# Side-chain changes in a minibinder against a DUF559 domain-containing protein

Target, a DUF559 domain-containing protein from Betaproteobacteria: MQRISPQSRNFSRQLRSKMTDAESHLWRRLRGRQIDGLKFRRQHPVGKFILDFACIEVKLAIEVHGGQHGELLTSDRTRTEWLEQQGWKILRFWNNEVLQNTGDVVEQIHRTITVSLNLNTPSP

Starting binder, 68 residues: QPIDEDDALYLEQFKEGLRFMIKQEGAEGAEEFFMRIIGSRPEDDEDGDPEEIARMKDYVSEIIEEAQ

In silico complex, binder last:
Amino acid sequence: MQRISPQSRNFSRQLRSKMTDAESHLWRRLRGRQIDGLKFRRQHPVGKFILDFACIEVKLAIEVHGGQHGELLTSDRTRTEWLEQQGWKILRFWNNEVLQNTGDVVEQIHRTITVSLNLNTPSP
Amino acid sequence: QPIDEDDALYLEQFKEGLRFMIKQEGAEGAEEFFMRIIGSRPEDDEDGDPEEIARMKDYVSEIIEEAQ
């Protein structure tokens, strides 16, 4: 009955692979090439960092924050600076923002992609 | 074998990140970290396909061996 070693391994894997409610909510809007046909991936590694969501083709990272983690201090600034030096654009949203204002979040992501795709066009 | 253009681009970014981590944290640290990340991917979507997970683990092992 207390033999949970295999279930503990699966449970631990599920815990590490589980998205928060907010991340799941956003992923359902990113997956399947729904935004301009671009492919988003989850848990994409860049250097020593793992991006919540990434579109490699335009180097766009999307991160969803719970707002209570202790990793928001210096390491967040260092993480952002390093990733930007590698050419990544980073969008950050709070959990409640994703859950309560999903349309606005998706629209901001879409606008950011549009800007990235139009950088080689010298139009106003 | 990976034939999807998007898979190839993803794979190159993955390998580049692993090689960078090896330089920053050493091969043992990098392998442990990347194996944990690969194992955390859910199996119920495109990135969590068991065959892809197995392939990614093989790539990690290959690159770690190459670095040693």
């Amino acid at each position: 009955m207390q033999r949970i070693s295999p279930q503990s391994r699966n449970f631990s894997r599920q815990l590490r692979s589980k998205m928060t409610d907010a991340e799941s909510h956003l992923w359902r809007r990113l997956r399947g090439r729904q935004i301009d046909g671009l492919k988003f991936r989850r848990q994409h590694p860049v250097g020593k960092f793992i991006l919540d969501f990434a579109c490699i083709e335009v180097k766009l990272a999307i991160e969803v924050h719970g707002g209570q983690h202790g990793e928001l201090l210096t390491s967040d600034r260092t993480r952002t600076e390093w990733l930007e030096q590698q050419g990544w654009k980073i969008l950050r949203f709070w959990n409640n923002e994703v859950l309560q204002n999903t349309g606005d979040v998706v629209e901001q992501i879409h606008r950011t992609i549009t800007v990235s795709l139009n950088l080689n066009t010298p139009s106003p | 074998q990976p034939i999807d253009e998007d898979d190839a681009l993803y794979l190159e970014q993955f390998k580049e990140g692993l090689r960078f981590m090896i330089k920053q944290e050493g091969a043992e640290g990098a392998e442990e970290f990347f194996m944990r990340i690969i194992g955390s991917r859910p199996e119920d979507d495109e990135d969590g396909d068991p065959e892809e997970i197995a392939r990614m683990k093989d790539y990690v092992s290959e690159i770690i061996e190459e670095a040693q």

The site centers on a target strand running through Arg41, Arg42, Gln43, His44 and Pro45, flanked by nonpolar Ile50 and Ile56. The binder's first two helices lie against it, and an acidic loop reaches the target's Lys39 and Arg41.

All structures and shifts in binding are computed, not measured. Each design alters the binder that is best so far, called the parent.

## 1. Positions 17 and 34

This design has serine in place of both Gly17 (helix 1), which grazes target Gly47, and Phe34 (helix 2), which rests on target Pro45. In summary, the prediction is an improvement, and both changes are kept.

Ser17 meets target Pro45 and hydrogen-bonds to the Gly47 backbone, while Ser34 makes no lasting contact. The binder shifts, bringing its Phe33 and Ile37 onto Pro45. Either the new bond or the repacking could be responsible.

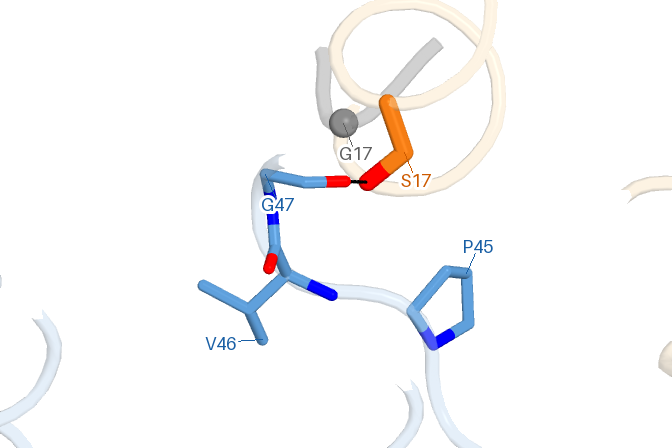
Serine (orange) in place of Gly17 (gray), with target Pro45, Val46 and Gly47 in blue. Dashes in these pictures mark polar contacts in a single prediction; the discussion ignores those that don't recur across predictions.

## 2. Position 10

Helix 1 takes phenylalanine in place of Tyr10, which lies against target Arg41, His44, Pro45 and Ile56. In the model, this seems highly favorable to binding, and the design becomes the parent.

The ring still meets Arg41, His44 and Ile56, and the binder's loop gains contacts with target Trp27 and Arg31. Removing the hydroxyl may spare the cost of partly burying a polar group.

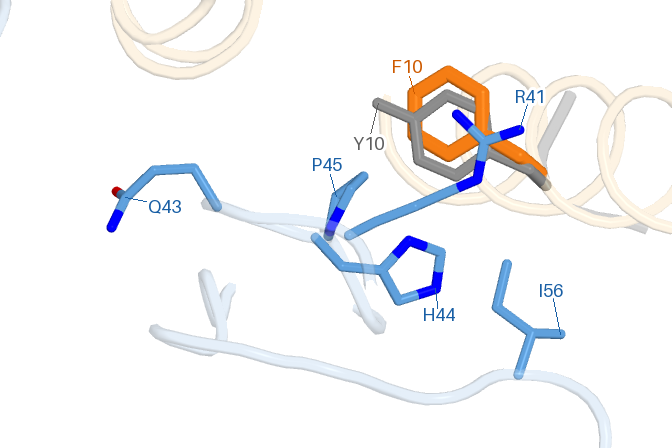
Phenylalanine in place of Tyr10, among target Arg41, His44, Pro45 and Ile56.

## 3. Positions 46 and 47

The loop takes glutamine in place of Glu46, which touches target Arg31 and Gly32, and serine in place of Asp47, which touches target Trp27 and pairs with Arg42. Given these changes, the model expects diminished binding, so the parent stands.

Neither new residue holds a contact. Removing two negative charges probably reduces attraction to this basic surface.

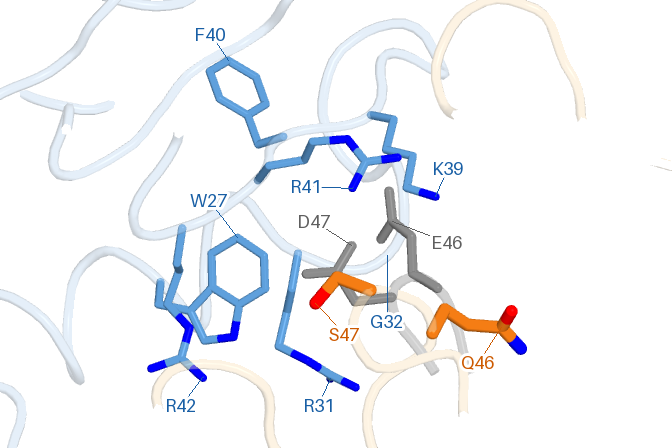
Glutamine and serine in place of Glu46 and Asp47, near target Trp27, Arg31 and Arg42.

## 4. Positions 9 and 33

Asparagine appears in place of both Leu9, which covers target Ile56, and Phe33, which spans target Pro45, Lys48 and Ile50. The prediction flags this design as probably looser than the parent, and it is dropped.

Asn9 only brushes Ile56, and Asn33 retains just Ile50. Short polar amides likely cover these nonpolar patches poorly.

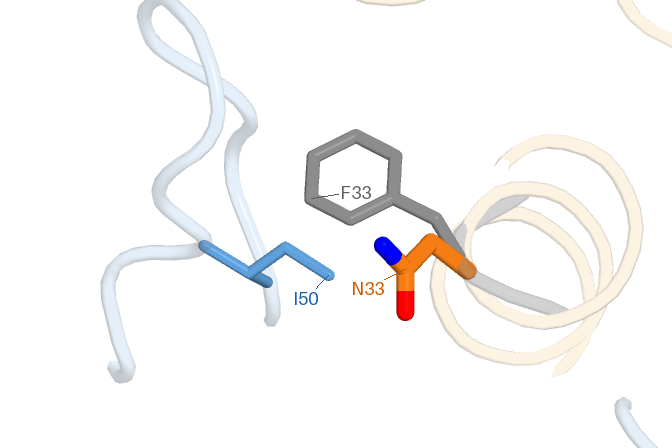
Asparagine in place of Phe33, beside target Ile50, with the parent overlaid on the new pose.

## 5. Positions 37 and 42

Helix 2 takes valine in place of Ile37, which contacts target Pro45 and Ile50, and isoleucine in place of Pro42, which contacts target Arg42. With both present, the target is predicted to be engaged better than by the parent, and both carry forward.

Val37 keeps the same partners, while Ile42 has no stable one. The pose moves: binder Met35 reaches target Phe11, and binder Arg41 bonds to the target's Gln43 backbone. This repositioning may account for the gain.

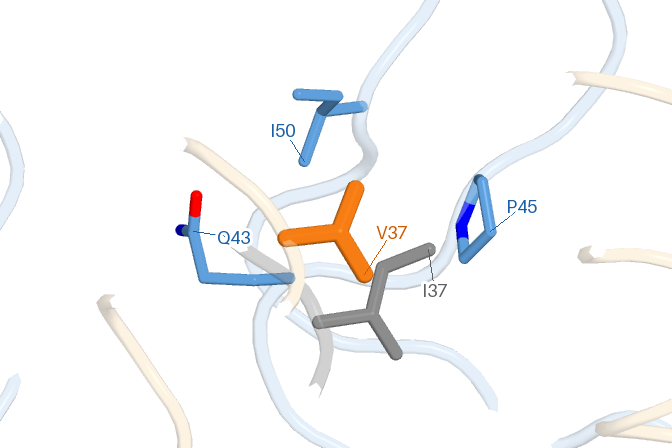
Valine in place of Ile37, with target Gln43, Pro45 and Ile50.

## 6. Position 35

The change is glutamate in place of Met35, which sits against target Phe11 and Leu15. The computed result is a setback, so methionine stays.

Glu35 holds neither contact, presumably because a carboxylate prefers water to this hydrophobic patch.

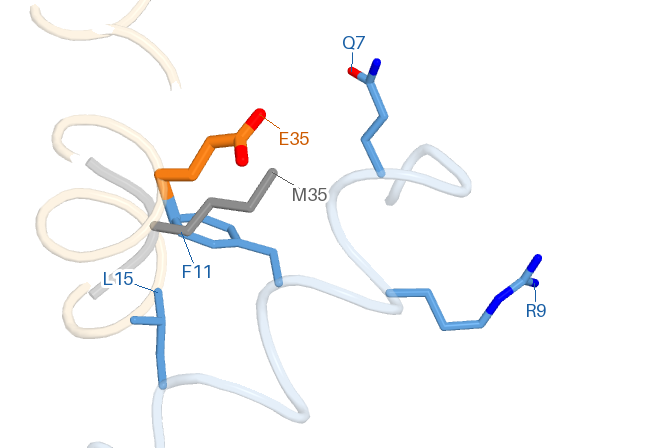
Glutamate in place of Met35, near target Phe11 and Leu15.

## 7. Positions 10 and 43

This design has leucine in place of Phe10, which contacts target Arg41, His44 and Pro45, and glutamine in place of loop residue Glu43, which hydrogen-bonds to the target backbone at Arg16 and Ser17. Together they seem strongly unfavorable to predicted binding and are discarded.

Leu10 reaches only target Arg41, and Gln43 merely skims Ser17. Lost ring packing and lost hydrogen bonds may both contribute.

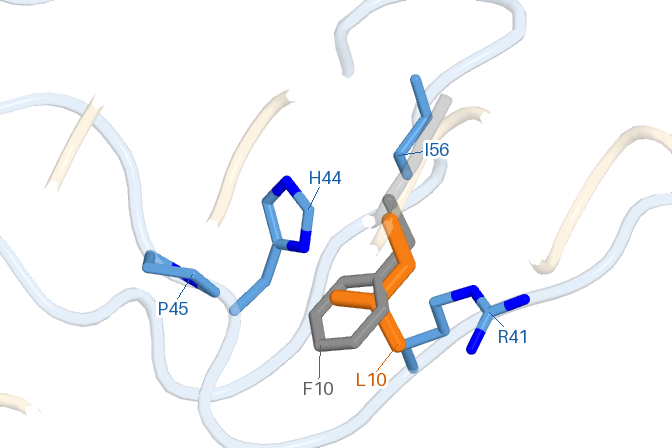
Leucine in place of Phe10, with target Arg41, His44, Pro45 and Ile56.

## 8. Positions 36 and 43

The changes are glutamate in place of Arg36, which leans on target Ile50, and alanine in place of Glu43, the partner of target Arg16 and Ser17. Given this pair, the model expects weaker binding, and neither is kept.

Glu36 still meets Ile50, but Ala43 loses contact. The missing bonds, or the charge reversal on helix 2, could explain the decline.

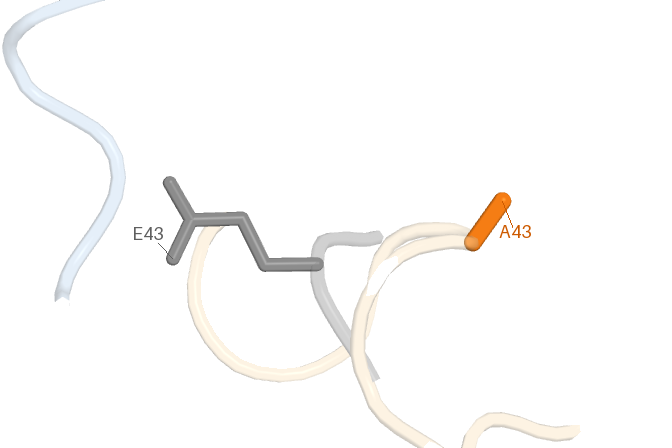
Alanine in place of Glu43, with the parent overlaid and no target residue near enough to draw.

## 9. Position 14

Helix 1 takes leucine in place of Phe14, which rests on target Pro45. The model flags this as probably much looser than the parent, so phenylalanine remains.

Leu14 still touches Pro45, but binder Arg41 loses its bonds to the target backbone at Arg42 and Gln43. Aromatic rings stack well on proline, and this one may also hold the helices in position.

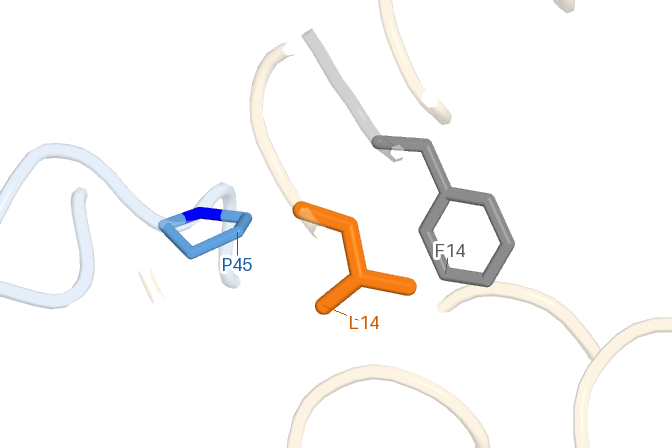
Leucine in place of Phe14, beside target Pro45.

## 10. Position 52

Helix 3 takes threonine in place of Glu52, which forms a salt bridge with target Arg41. With threonine present, predicted engagement is far worse than the parent's, and the change is dropped.

Short, neutral Thr52 makes no lasting contact, and binder Arg41 again loses its bonds to the target strand. New loop salt bridges to target Lys39 apparently cannot compensate.

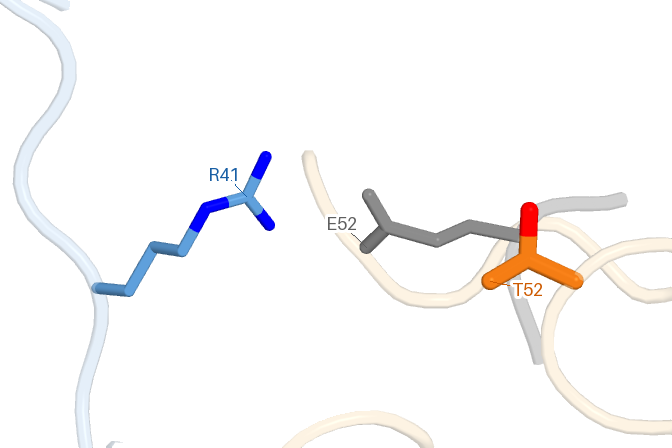
Threonine in place of Glu52, near target Arg41.

## 11. Position 43

The loop takes phenylalanine in place of Glu43, which bonds to the backbone of target Arg16 and Ser17. Relative to the parent, this weakens the modelled association and is not retained.

Phe43 only grazes Arg16. Its ring cannot replace those hydrogen bonds, suggesting a preference for glutamate that also fits designs 7 and 8.

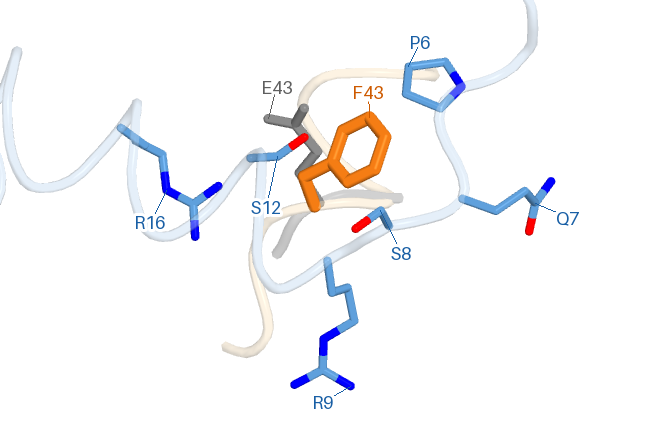
Phenylalanine in place of Glu43, near target Arg9, Ser12 and Arg16, with the parent overlaid.

## 12. Positions 6 and 17

Helix 1 takes valine in place of Asp6, which touches target Lys39 and pairs with target Arg41, and phenylalanine in place of Ser17, which bonds to target Gly47. In summary, the prediction is a large setback, and the parent stands.

Val6 scarcely reaches the target, while Phe17 lies across target Pro45, Gly47 and Lys48 in a shifted pose. The lost salt bridge, the lost hydrogen bond or the added bulk could be to blame.

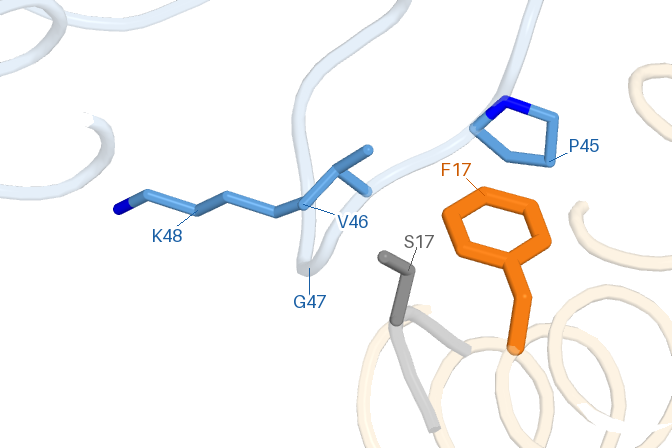
Phenylalanine in place of Ser17, against target Pro45, Val46, Gly47 and Lys48.

## 13. Positions 9 and 10

This design has histidine in place of Leu9, which covers target Ile56, and alanine in place of Phe10, which covers target Arg41, His44 and Pro45. The pair seems unfavorable to computed binding and is set aside.

His9 still meets Ile56, but Ala10 retains only target Arg41. The missing ring is a plausible cause, though the two changes are not separated.

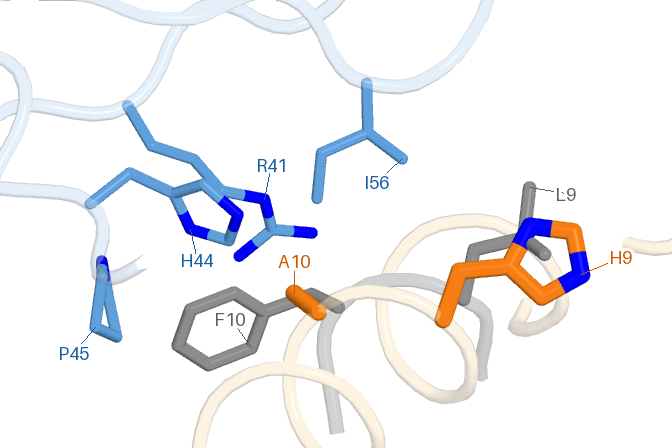
Histidine and alanine in place of Leu9 and Phe10, with target Arg41, His44, Pro45 and Ile56.

## 14. Positions 24 and 47

The changes are leucine in place of Gln24 (helix 1), which has no stable partner, and proline in place of Asp47, which now pairs with target Arg31. Given both, the model expects improved binding, and this becomes the parent.

Leu24 settles against target Lys48. Pro47 gives up the salt bridge, but binder Glu46 gains hydrogen bonds to target Trp27 and Arg42, and binder Ile42 reaches target Phe11. Added packing, a stiffer loop, or both may help.

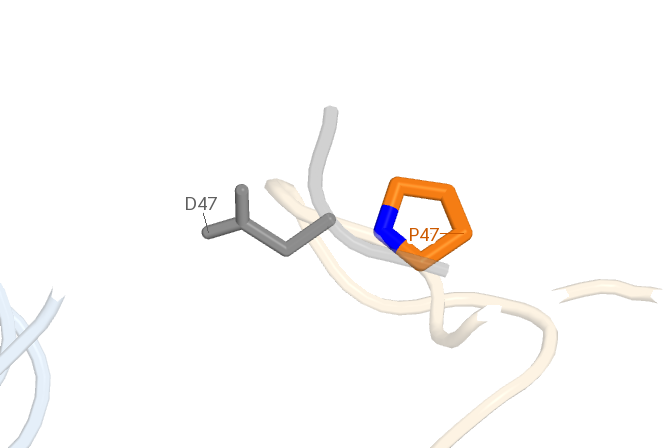
Proline in place of Asp47, with the parent overlaid and no target residue near enough to draw.

## 15. Position 40

Helix 2 takes alanine in place of Ser40, which abuts target Gln43. The prediction flags it as probably looser than the parent, so serine stays.

Ala40 touches target Arg42 and Gln43, yet binder Met35 and Ile38 leave target Phe11. The local contacts do not explain why the hydroxyl matters.

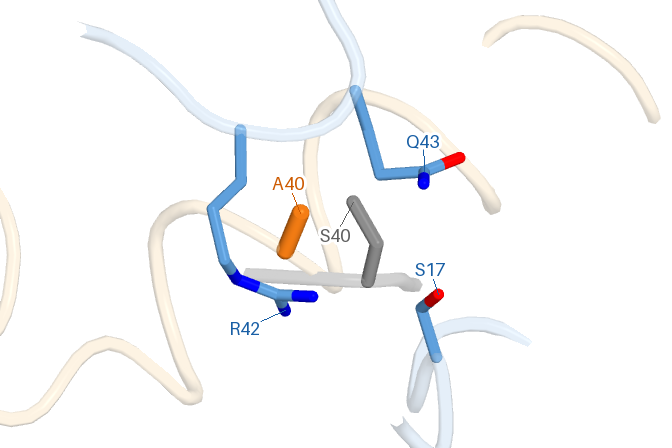
Alanine in place of Ser40, with target Ser17, Arg42 and Gln43.

## 16. Positions 40 and 46

Alanine in place of Ser40, beside target Gln43, now accompanies aspartate in place of Glu46, which engages target Trp27, Arg31 and Arg42. With these present, the target is predicted to be engaged less well than by the parent, and neither is kept.

Ala40 keeps Gln43 and adds a backbone hydrogen bond to target Arg42, while Asp46 only brushes Arg31. Aspartate may be too short, although the alanine alone is already unfavorable.

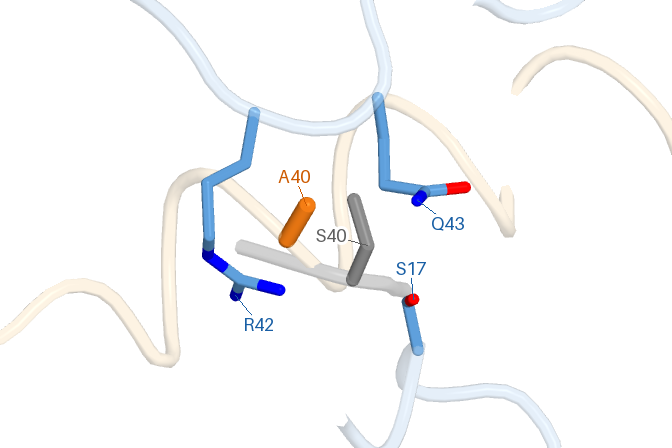
Alanine in place of Ser40 in this design, near target Ser17, Arg42 and Gln43.

## 17. Positions 39 and 65

This design has glutamine in place of Gly39 (helix 2), which skims target Phe11 and Ser17, and lysine in place of Glu65 (helix 3), which has no lasting contact. Relative to the parent, the pair greatly weakens the predicted association and is discarded.

Neither new residue engages the target, and the pose shifts. Glutamine may crowd a close approach, or lysine may reduce attraction to the basic site; the contacts do not settle this.

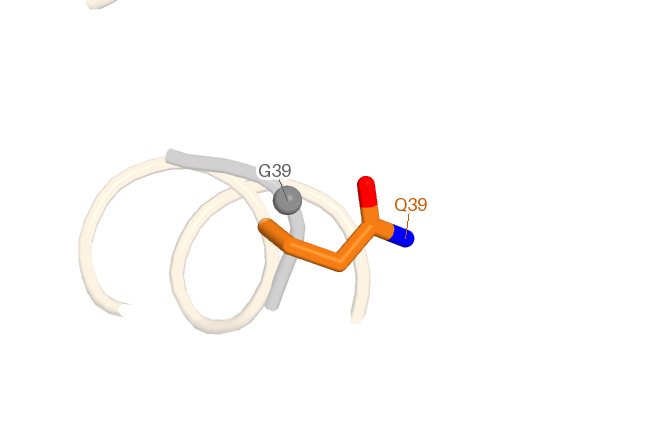
Glutamine in place of Gly39, with the parent overlaid and no target residue near enough to draw.

## 18. Positions 38 and 41

Helix 2 takes leucine in place of Ile38, which contacts target Phe11, and valine in place of Arg41, which bonds to the target backbone at Arg42 and Gln43. The computed result is a large setback, and the parent stands.

The binder shifts, Leu38 leaves Phe11, and Val41 only grazes target Arg41. Valine's side chain cannot donate hydrogen bonds, and leucine's different branching may add to the loss.

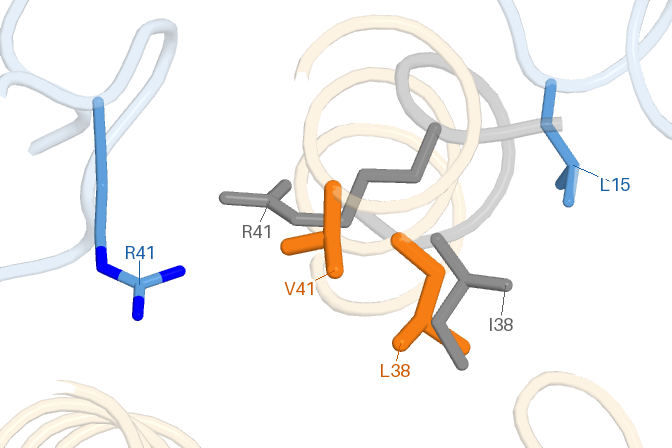
Leucine and valine in place of binder Ile38 and Arg41, near target Leu15 and Arg41, with the parent overlaid.

## What the target wants from a binder

Design 14 is the best overall, with predicted binding far better than the start. It carries Phe10, Ser17, Leu24, Ser34, Val37, Ile42 and Pro47, of which only Phe10 is introduced on its own.

Final binder: QPIDEDDALFLEQFKESLRFMIKLEGAEGAEEFSMRVIGSRIEDDEPGDPEEIARMKDYVSEIIEEAQ

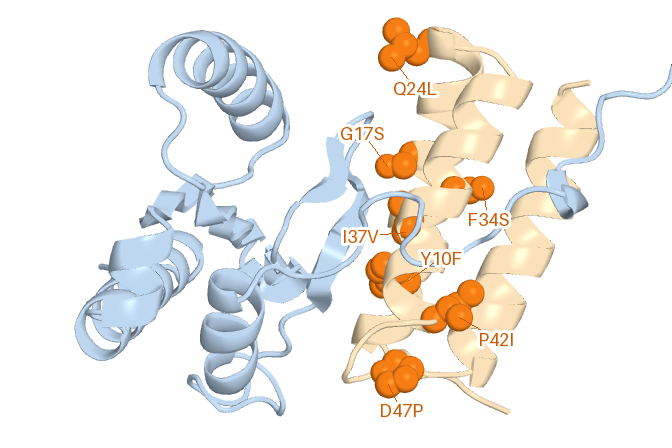
The final complex, with the target pale blue, the binder pale orange and side chains that differ from the start as orange spheres.

The predictions favor an aromatic center, with binder Phe10 against target Arg41 and His44, and binder Phe14 on target Pro45. Nonpolar side chains surround it: Leu9 on target Ile56, Leu24 on target Lys48, Phe33 and Val37 on target Pro45 and Ile50, and Met35, Ile38 and Ile42 on target Phe11.

They also favor well-placed acids, with binder Asp6, Asp7 and Glu52 at target Arg41, Glu46 at target Arg31, and Glu43 retained in the loop. The acid at binder position 47 appears dispensable. Hydrogen-bond donors at binder Ser17 and Arg41 suit the target's exposed backbone.

Single changes argue against a hydroxyl on the ring at binder position 10, leucine at 14, an acid at 35, alanine at 40, and losing glutamate at 43 or 52. Paired changes suggest, less firmly, avoiding nonaromatic residues at 10, polar ones at 9 and 33, and bulky ones at 17 and 39.